# Nanobody mutations against a bacterial four helix bundle protein

A glutamate on one helix of the target, a bacterial four helix bundle protein, was the landmark of this site: in the starting model, it took hydrogen bonds from a stretch of the nanobody's CDR2 backbone. Beyond it lay a small nonpolar patch of glycine and valines, then a pair of aspartates.

Target sequence: MSKLPYKELKIWQKAMTLAKEVYGVTQVFPETEKFGLINQLRRAAVSVPSNIAEGSQRTSDKDFFNFICIAKGSLAELETQIILSHTLRYMDDDTLKSILTESKRCNE

Starting nanobody (VHH, 116 residues): QLQLVESGGGLVQAGGSMRLSCAASGTISGYIVGWHRQAPGKQRELVAKILVVTPTYDDSVKGRFTISRDNTKNTVYLQMNSLKVEDTAVYYCAARTPANGEFSYWGQGTQVTVSS

Co-folded model of the target and the binder:
Amino acid sequence: MSKLPYKELKIWQKAMTLAKEVYGVTQVFPETEKFGLINQLRRAAVSVPSNIAEGSQRTSDKDFFNFICIAKGSLAELETQIILSHTLRYMDDDTLKSILTESKRCNE
Amino acid sequence: QLQLVESGGGLVQAGGSMRLSCAASGTISGYIVGWHRQAPGKQRELVAKILVVTPTYDDSVKGRFTISRDNTKNTVYLQMNSLKVEDTAVYYCAARTPANGEFSYWGQGTQVTVSS
């Protein structure tokens, strides 16, 4: 518990919250998307906090920065997939706004 | 098909606290759940809602009300602190999916009366 210092990072905490939101909202997506958009959204959502955590355990600032860049890339991928989900009418306007607000808070 | 039953309402003195419960007949974990209220002669208004973990509140209740969910009990709560006479209303629990723009499942409501 106290040996996991990345858990104290606000960016990691916000990324975990975002991932939970994505898992929740995708529970009611059409079954035809189980191996499509649902899978892709969840993978991108998990990648964000995972790369923050991995970067935080690296010994060099350059390595940490590289993992943060990877996490930001995953966040952009996730945002694109969230917007696509709305375009396909799997999300309404209110839900889209809520999740994009959480995604924005994950950016430094 | 999803049935929602509110409980916990009643009479309370201004400044007091009260907790409302909303029990669902089935799995609630994928639903957005909200508490709405309707005072006499007023339109029904959203007071608080919770996506999966992130709550949103009307400005009139921020800092005083807390919405939470316990998915293991299929129950959503509204903790109301520092109650004011203006909070007097019938409180309704409601649920919707992320794809549906309107709350589709409604409870019968529970009366909350705050006396001065």

All structures and outcomes here came from computation, and none was measured. Residues are numbered sequentially along each chain, without an antibody numbering scheme.

At the start, binder residues 52 to 54 surrounded that glutamate, target Glu21. Binder Pro98 in CDR3 rested against target Val25, Val28 and Thr95. Binder Arg96 formed salt bridges with target Asp92 and Asp94, and binder Lys49 also paired with the latter. A script chose the mutations, and each step was made on the best design so far, called the parent sequence, and compared with it.

## Step 1: Gly30Lys+Arg96Gln

Gly30Lys+Arg96Gln was predicted to be unfavorable for binding. In the parent, binder Gly30 in CDR1 had only grazed target Gly24, Gln27 and Val28, while binder Arg96 in CDR3 had paired with the aspartates. The variant could not be placed reliably on the target, so its contacts were unknown. Removing a positive charge opposite an acidic patch was a plausible cause, although the mutations were not tested separately. The starting design remained the parent.

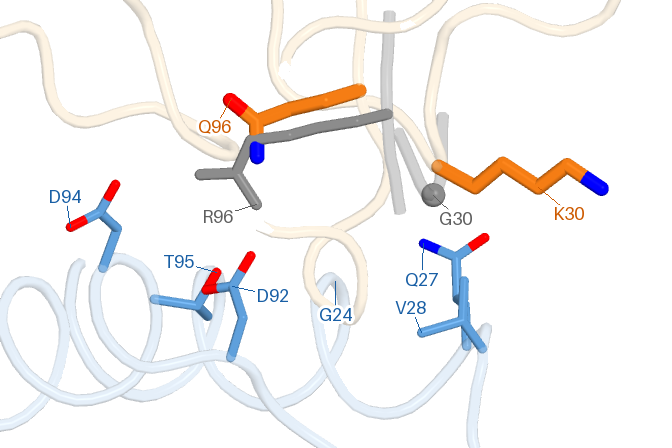
Gly30Lys+Arg96Gln, with old side chains in gray, new ones in orange, and target residues including Gln27, Val28, Asp92 and Asp94 in blue. Throughout, dashed lines are the polar contacts of just the one model drawn; the text goes by what most predictions agree on, which may be fewer bonds.

## Step 2: Val52Phe+Asn100Gly

In this binder, Val52Phe+Asn100Gly boosted predicted binding. Binder residue 52 in CDR2 kept its backbone hydrogen bond to target Glu21, while its packing shifted from target Glu21 and Gly24 to Gly24 and Val25. A glycine leaves a shallow hollow on a helix, which may have suited the flat ring. In CDR3, binder Asn100 had hardly reached target Asp92, whereas Gly100 made a backbone hydrogen bond to it.

Nearby, binder Leu51 moved from target Val25 to Ser98, and binder Ala99 lost its packing against target Tyr90. This step alone could not divide the credit. Both mutations were carried forward.

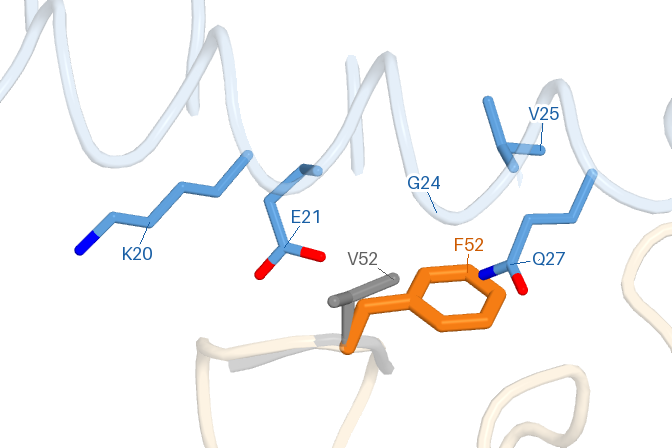
Val52Phe beside target Lys20, Glu21, Gly24, Val25 and Gln27.

## Step 3: Gly101Ala

Carrying Gly101Ala, the nanobody was expected to be a weaker binder than the parent sequence. Binder Gly101 in CDR3 had hydrogen bonded through its backbone to target Asp92. Alanine only brushed that residue, and the neighboring bond from binder Gly100 disappeared too. The turn probably needed a backbone shape or a close approach that even a methyl group hindered. Glycine was kept.

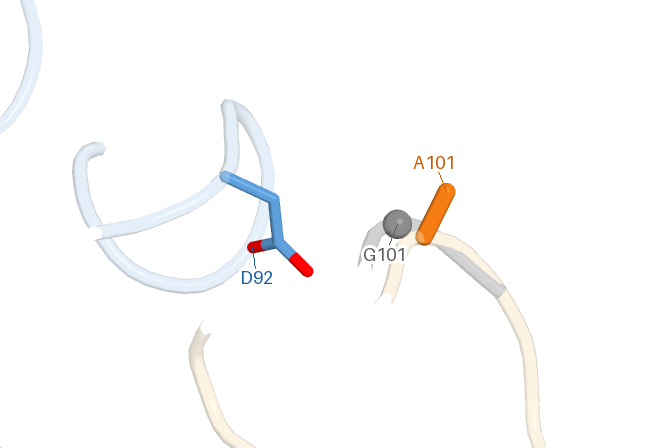
Gly101Ala next to target Asp92.

## Step 4: Gly30Thr+Thr54Arg

Compared with the parent sequence, the binder carrying Gly30Thr+Thr54Arg showed a loss of computed affinity. Binder Thr30 lay more closely against target Gln27 and Val28 than glycine had, but binder Ser29 lost its backbone hydrogen bond to that glutamine.

In CDR2, binder Arg54 gave up threonine's side-chain hydrogen bond to target Glu21, reached target Thr17 and formed a salt bridge with target Glu102. It also came up against the positive charge of target Arg105. Repulsion and the lost bonds may have outweighed the new contacts. Neither mutation was kept.

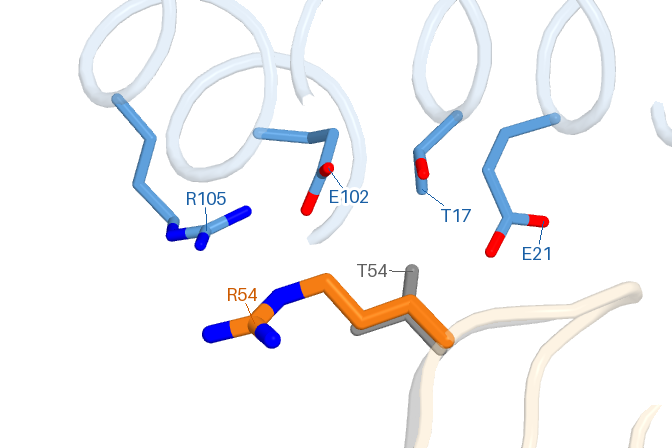
Thr54Arg among target Thr17, Glu21, Glu102 and Arg105.

## Step 5: Gly30Arg

Under Gly30Arg, modelled binding to the target was better. Like the glycine before it, binder Arg30 made only glancing contact with target Gln27 and Val28. Elsewhere, binder Thr54 gained a hydrogen bond to target Glu102, but the contacts at the mutated position did not explain the improvement. Arg30 joined the parent sequence.

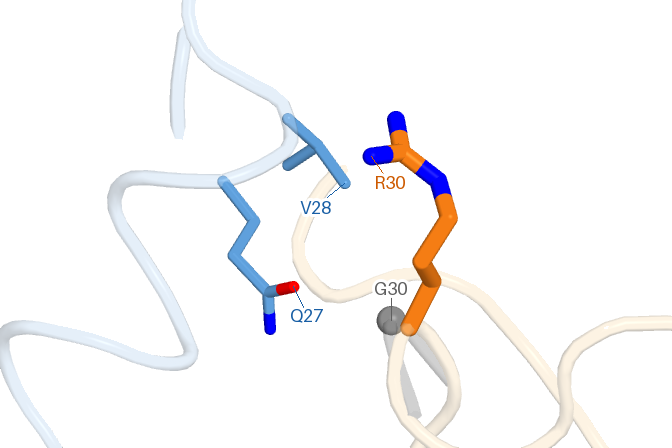
Gly30Arg near target Gln27 and Val28.

## Step 6: Gly101Ser

Gly101Ser was unfavorable for predicted binding. As with alanine, binder positions 100 and 101 both lost their backbone hydrogen bonds to target Asp92, and the serine hydroxyl supplied no replacement. The same result from a polar and a nonpolar residue suggested that the difficulty lay in having a side chain here at all. The parent was unchanged.

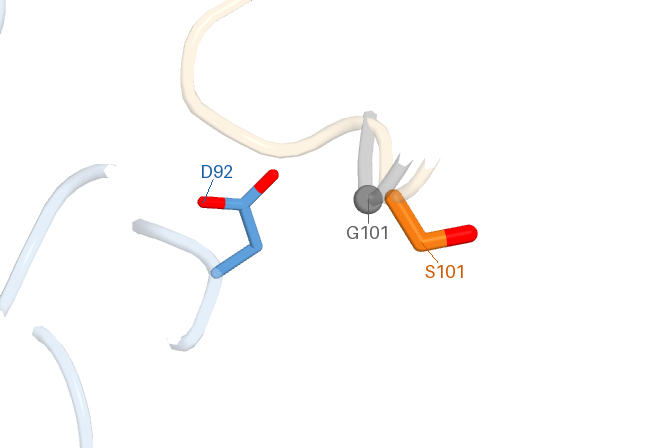
Gly101Ser next to target Asp92.

## Step 7: Phe52Val

In this binder, the reversion Phe52Val reduced computed binding. Valine retained the backbone bond to target Glu21 and sat against target Lys20, Glu21 and Gly24, but did not pack against Val25 as the ring had. Binder Leu51 shifted back from target Ser98 to Val25, and the hydrogen bonds from binder Thr54 to target Glu102 and from binder Arg96 to target Thr95 were lost. Because binder Gly100 stayed in place, this step showed that Phe52 contributed in its own right, and it was retained.

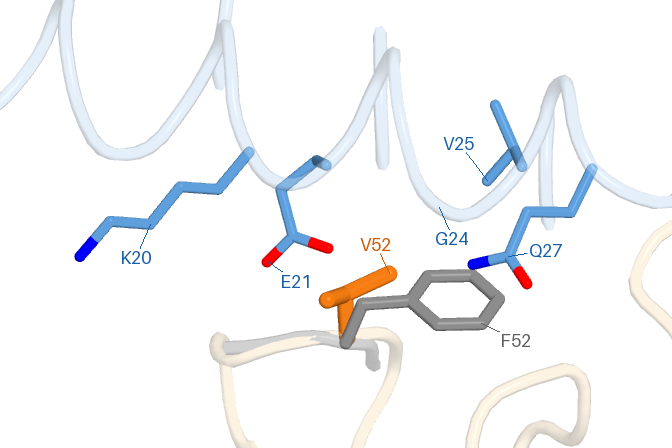
Phe52Val with target Lys20, Glu21, Gly24 and Val25.

## Step 8: Ile32Leu

With Ile32Leu, the nanobody was predicted to bind more weakly than the parent sequence. Both isomers at this CDR1 position only skimmed target Thr95. The contact changes appeared in CDR2, where binder Val53 lost its packing with target Thr17 and binder Thr54 its hydrogen bond to target Glu102. Isoleucine may have helped support that loop, though the evidence was indirect. The mutation was dropped.

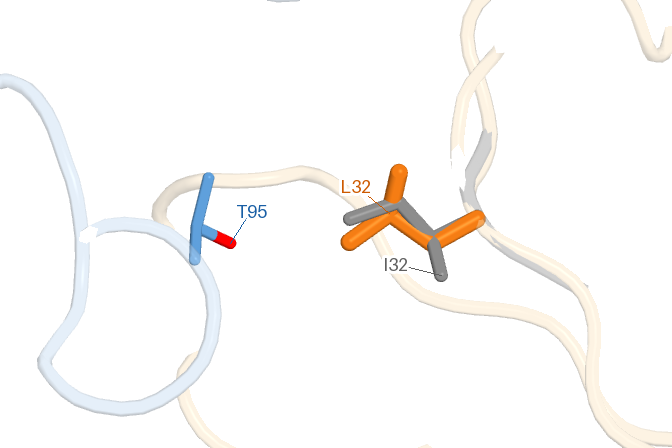
Ile32Leu near target Thr95.

## Step 9: Ala99Ser+Gly101Ser

Relative to the parent sequence, Ala99Ser+Gly101Ser brought a loss of predicted affinity. Binder Ser99 in CDR3, like alanine, made only faint contact with the target loop around Tyr90, Met91 and Asp92. The backbone bonds from binder positions 100 and 101 to target Asp92 vanished again, and binder Arg96 lost its packing against target Asp94. Gly101Ser had already been unfavorable alone, so the effect of Ala99Ser remained unclear. Both were discarded.

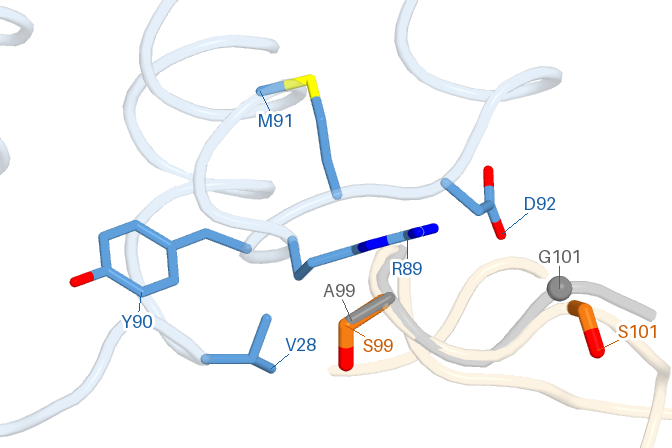
Ala99Ser+Gly101Ser beside target Val28, Arg89, Tyr90, Met91 and Asp92.

## Step 10: Phe52Ile+Thr54Ser

Under Phe52Ile+Thr54Ser, predicted binding was far worse. Binder Ile52 leaned on target Glu21 and Gly24 and gave up the ring's packing with Val25, much as valine had. Binder Ser54 preserved threonine's contacts with target Glu21 and Glu102. A side chain branched close to the backbone seemed a poor substitute for phenylalanine, but the contacts did not account for so large a drop, and serine could have contributed. Neither mutation was carried forward.

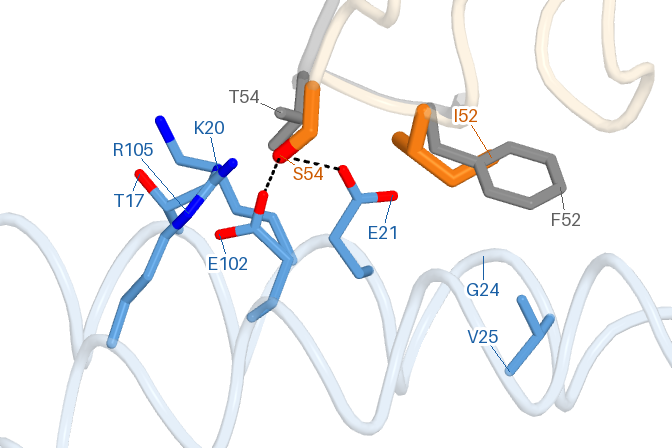
Phe52Ile+Thr54Ser with target residues including Glu21, Gly24, Val25 and Glu102.

## Step 11: Arg96Tyr

Arg96Tyr was computed to be highly unfavorable for binding. Binder Arg96 had formed salt bridges with target Asp92 and Asp94 and a hydrogen bond with target Thr95. Tyrosine offered only a hydrogen bond to target Asp94, and binder Thr54 lost its bond to target Glu102. A neutral hydroxyl probably could not replace a positive charge between neighboring carboxylates. The parent stayed as it was.

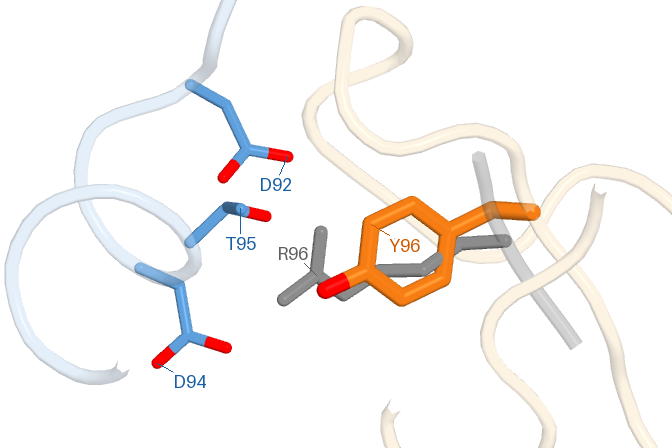
Arg96Tyr facing target Asp92, Asp94 and Thr95.

## Step 12: Leu51Gly

In this binder, Leu51Gly sharply reduced predicted binding. Binder Leu51 in CDR2 had fitted against target Glu21 and Ser98, and without it the model found no dependable arrangement of the complex. Glycine may have left a gap at the interface and loosened the loop that held the glutamate. Leucine was kept.

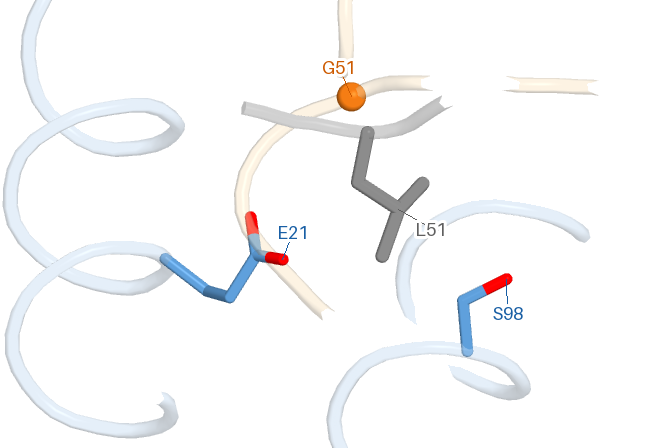
Leu51Gly, overlaid on the parent's pose, with target Glu21 and Ser98.

## Step 13: Phe52Pro

Carrying Phe52Pro, the nanobody was expected to be a far weaker binder than the parent sequence. Proline still made close contact with target Glu21, Gly24 and Val25, but the backbone hydrogen bond to the glutamate was gone, as was the bond from binder Arg96 to target Thr95. Proline has no backbone NH to donate and restricts loop shape, either of which could have contributed. The mutation was not adopted.

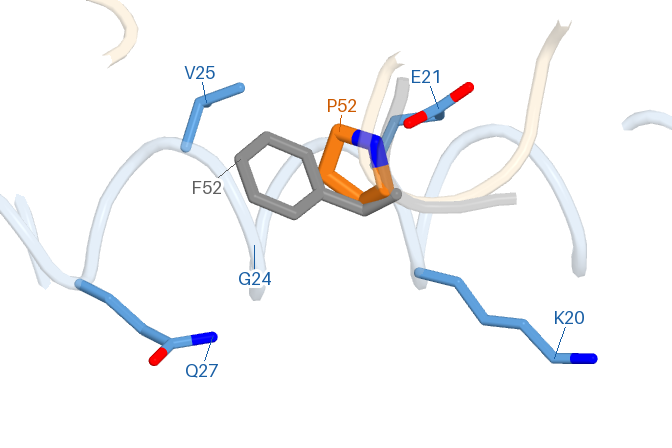
Phe52Pro beside target Glu21, Gly24 and Val25.

## Step 14: Leu51Gly+Phe52Val

Against the parent sequence, the binder carrying Leu51Gly+Phe52Val showed a large loss of modelled affinity. The original CDR2 side chains had together covered target Glu21, Gly24, Val25 and Ser98. The variant's placement was too uncertain to give new contacts, but the result agreed with the losses seen for each mutation alone. Both were set aside.

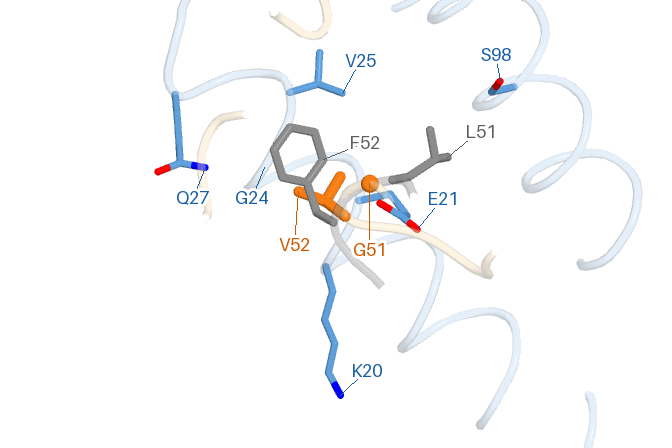
Leu51Gly+Phe52Val, overlaid on the parent's pose, with target Glu21, Gly24, Val25 and Ser98.

## Step 15: Arg30Tyr

Under Arg30Tyr, computed binding was much worse. Binder Arg30 had only lightly touched target Gln27 and Val28, yet the tyrosine variant had no trustworthy docking position. Those sparse contacts did not explain the loss, a reminder that a residue at the rim is not always free to vary. Arginine stayed.

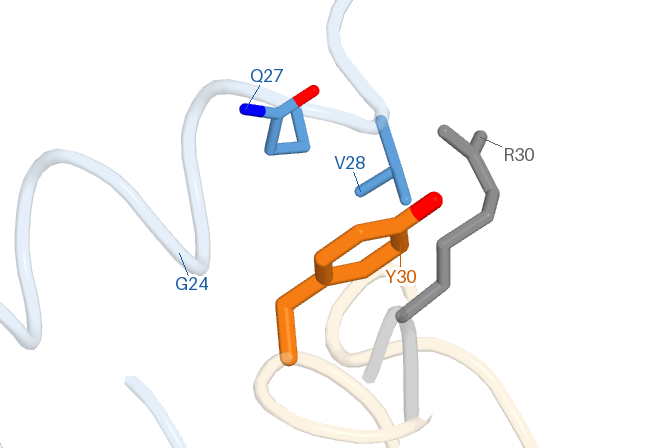
Arg30Tyr near target Gly24, Gln27 and Val28.

## Step 16: Leu51Phe

Leu51Phe was predicted to be unfavorable for binding. The ring kept leucine's contacts with target Glu21 and Ser98 and extended to target Val25, Thr95 and Ile99. However, binder Thr54 lost its hydrogen bond and packing with target Glu102, and binder Arg96 its packing with target Asp94. The extra bulk may have nudged other parts of the interface out of place. Leucine was retained.

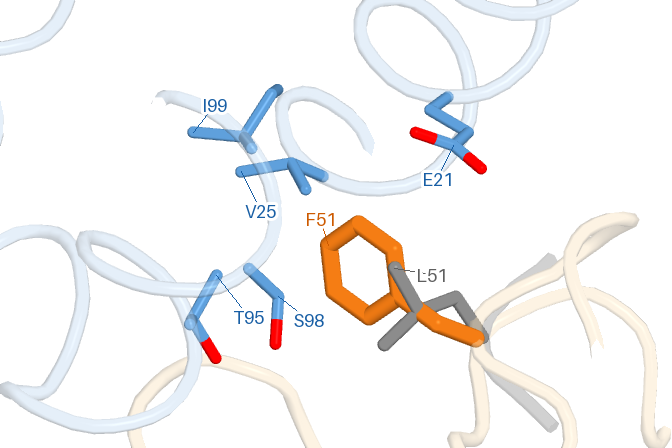
Leu51Phe among target Glu21, Val25, Thr95, Ser98 and Ile99.

## Step 17: Ser29Asp+Arg96Lys

In this binder, Ser29Asp+Arg96Lys boosted predicted binding. Binder Asp29 in CDR1 kept serine's backbone hydrogen bond to target Gln27, and binder Arg30 now settled against target Gln27 and Val28. Binder Lys96 preserved the salt bridges to target Asp92 and Asp94, without arginine's packing against the latter or its hydrogen bond to target Thr95. The bond from binder Thr54 to target Glu102 also went, so it was evidently dispensable here. Closer CDR1 packing may have helped, but neither mutation could be credited alone. Both were carried forward.

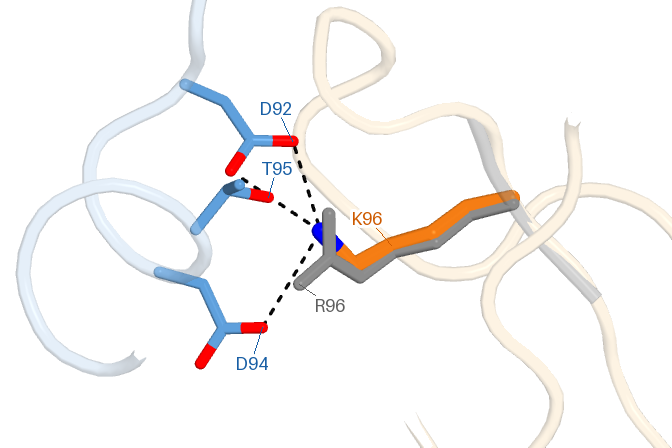
Arg96Lys facing target Asp92, Asp94 and Thr95.

## Ser29Asp+Gly30Arg+Val52Phe+Arg96Lys+Asn100Gly

The best design combined the mutations from steps 2, 5 and 17. It was predicted to bind far better than the starting nanobody, and its interface was modelled with confidence.

Final sequence: QLQLVESGGGLVQAGGSMRLSCAASGTIDRYIVGWHRQAPGKQRELVAKILFVTPTYDDSVKGRFTISRDNTKNTVYLQMNSLKVEDTAVYYCAAKTPAGGEFSYWGQGTQVTVSS

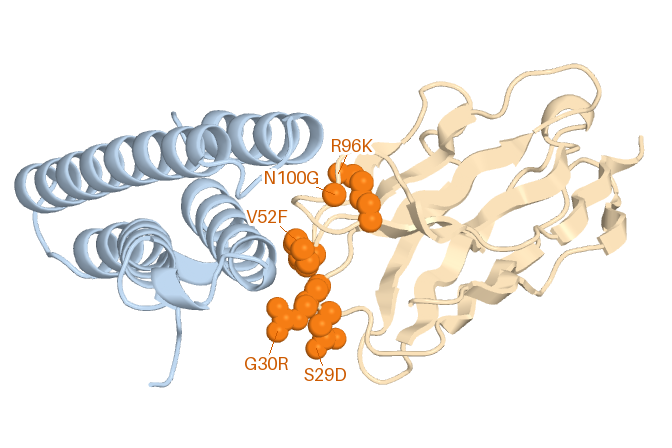
The whole final complex, with the target in pale blue, the binder in pale orange, and side chains that differ from the start as orange spheres.

The predictions favored a binder that held target Glu21 with the backbone of CDR2 residues 52 to 54. Leucine suited binder position 51 better than glycine or phenylalanine, and phenylalanine was the best residue tried at 52, where it covered target Gly24 and Val25. At the acidic patch, they favored a positive side chain at binder position 96, with binder Lys49 also pairing with target Asp94. Binder Pro98, never varied, provided packing, and binder Gly100 and Gly101 presented their backbone to target Asp92. In CDR1, Arg30 and Ile32 were preferred, for reasons the contacts left unclear.

The changes to avoid, on these predictions, were a side chain at binder position 101, proline or a smaller branched residue at 52, loss of the charge at 96, and tyrosine at 30. Arginine at binder position 54, close to target Arg105, also looked unpromising, although it was tried only in a pair.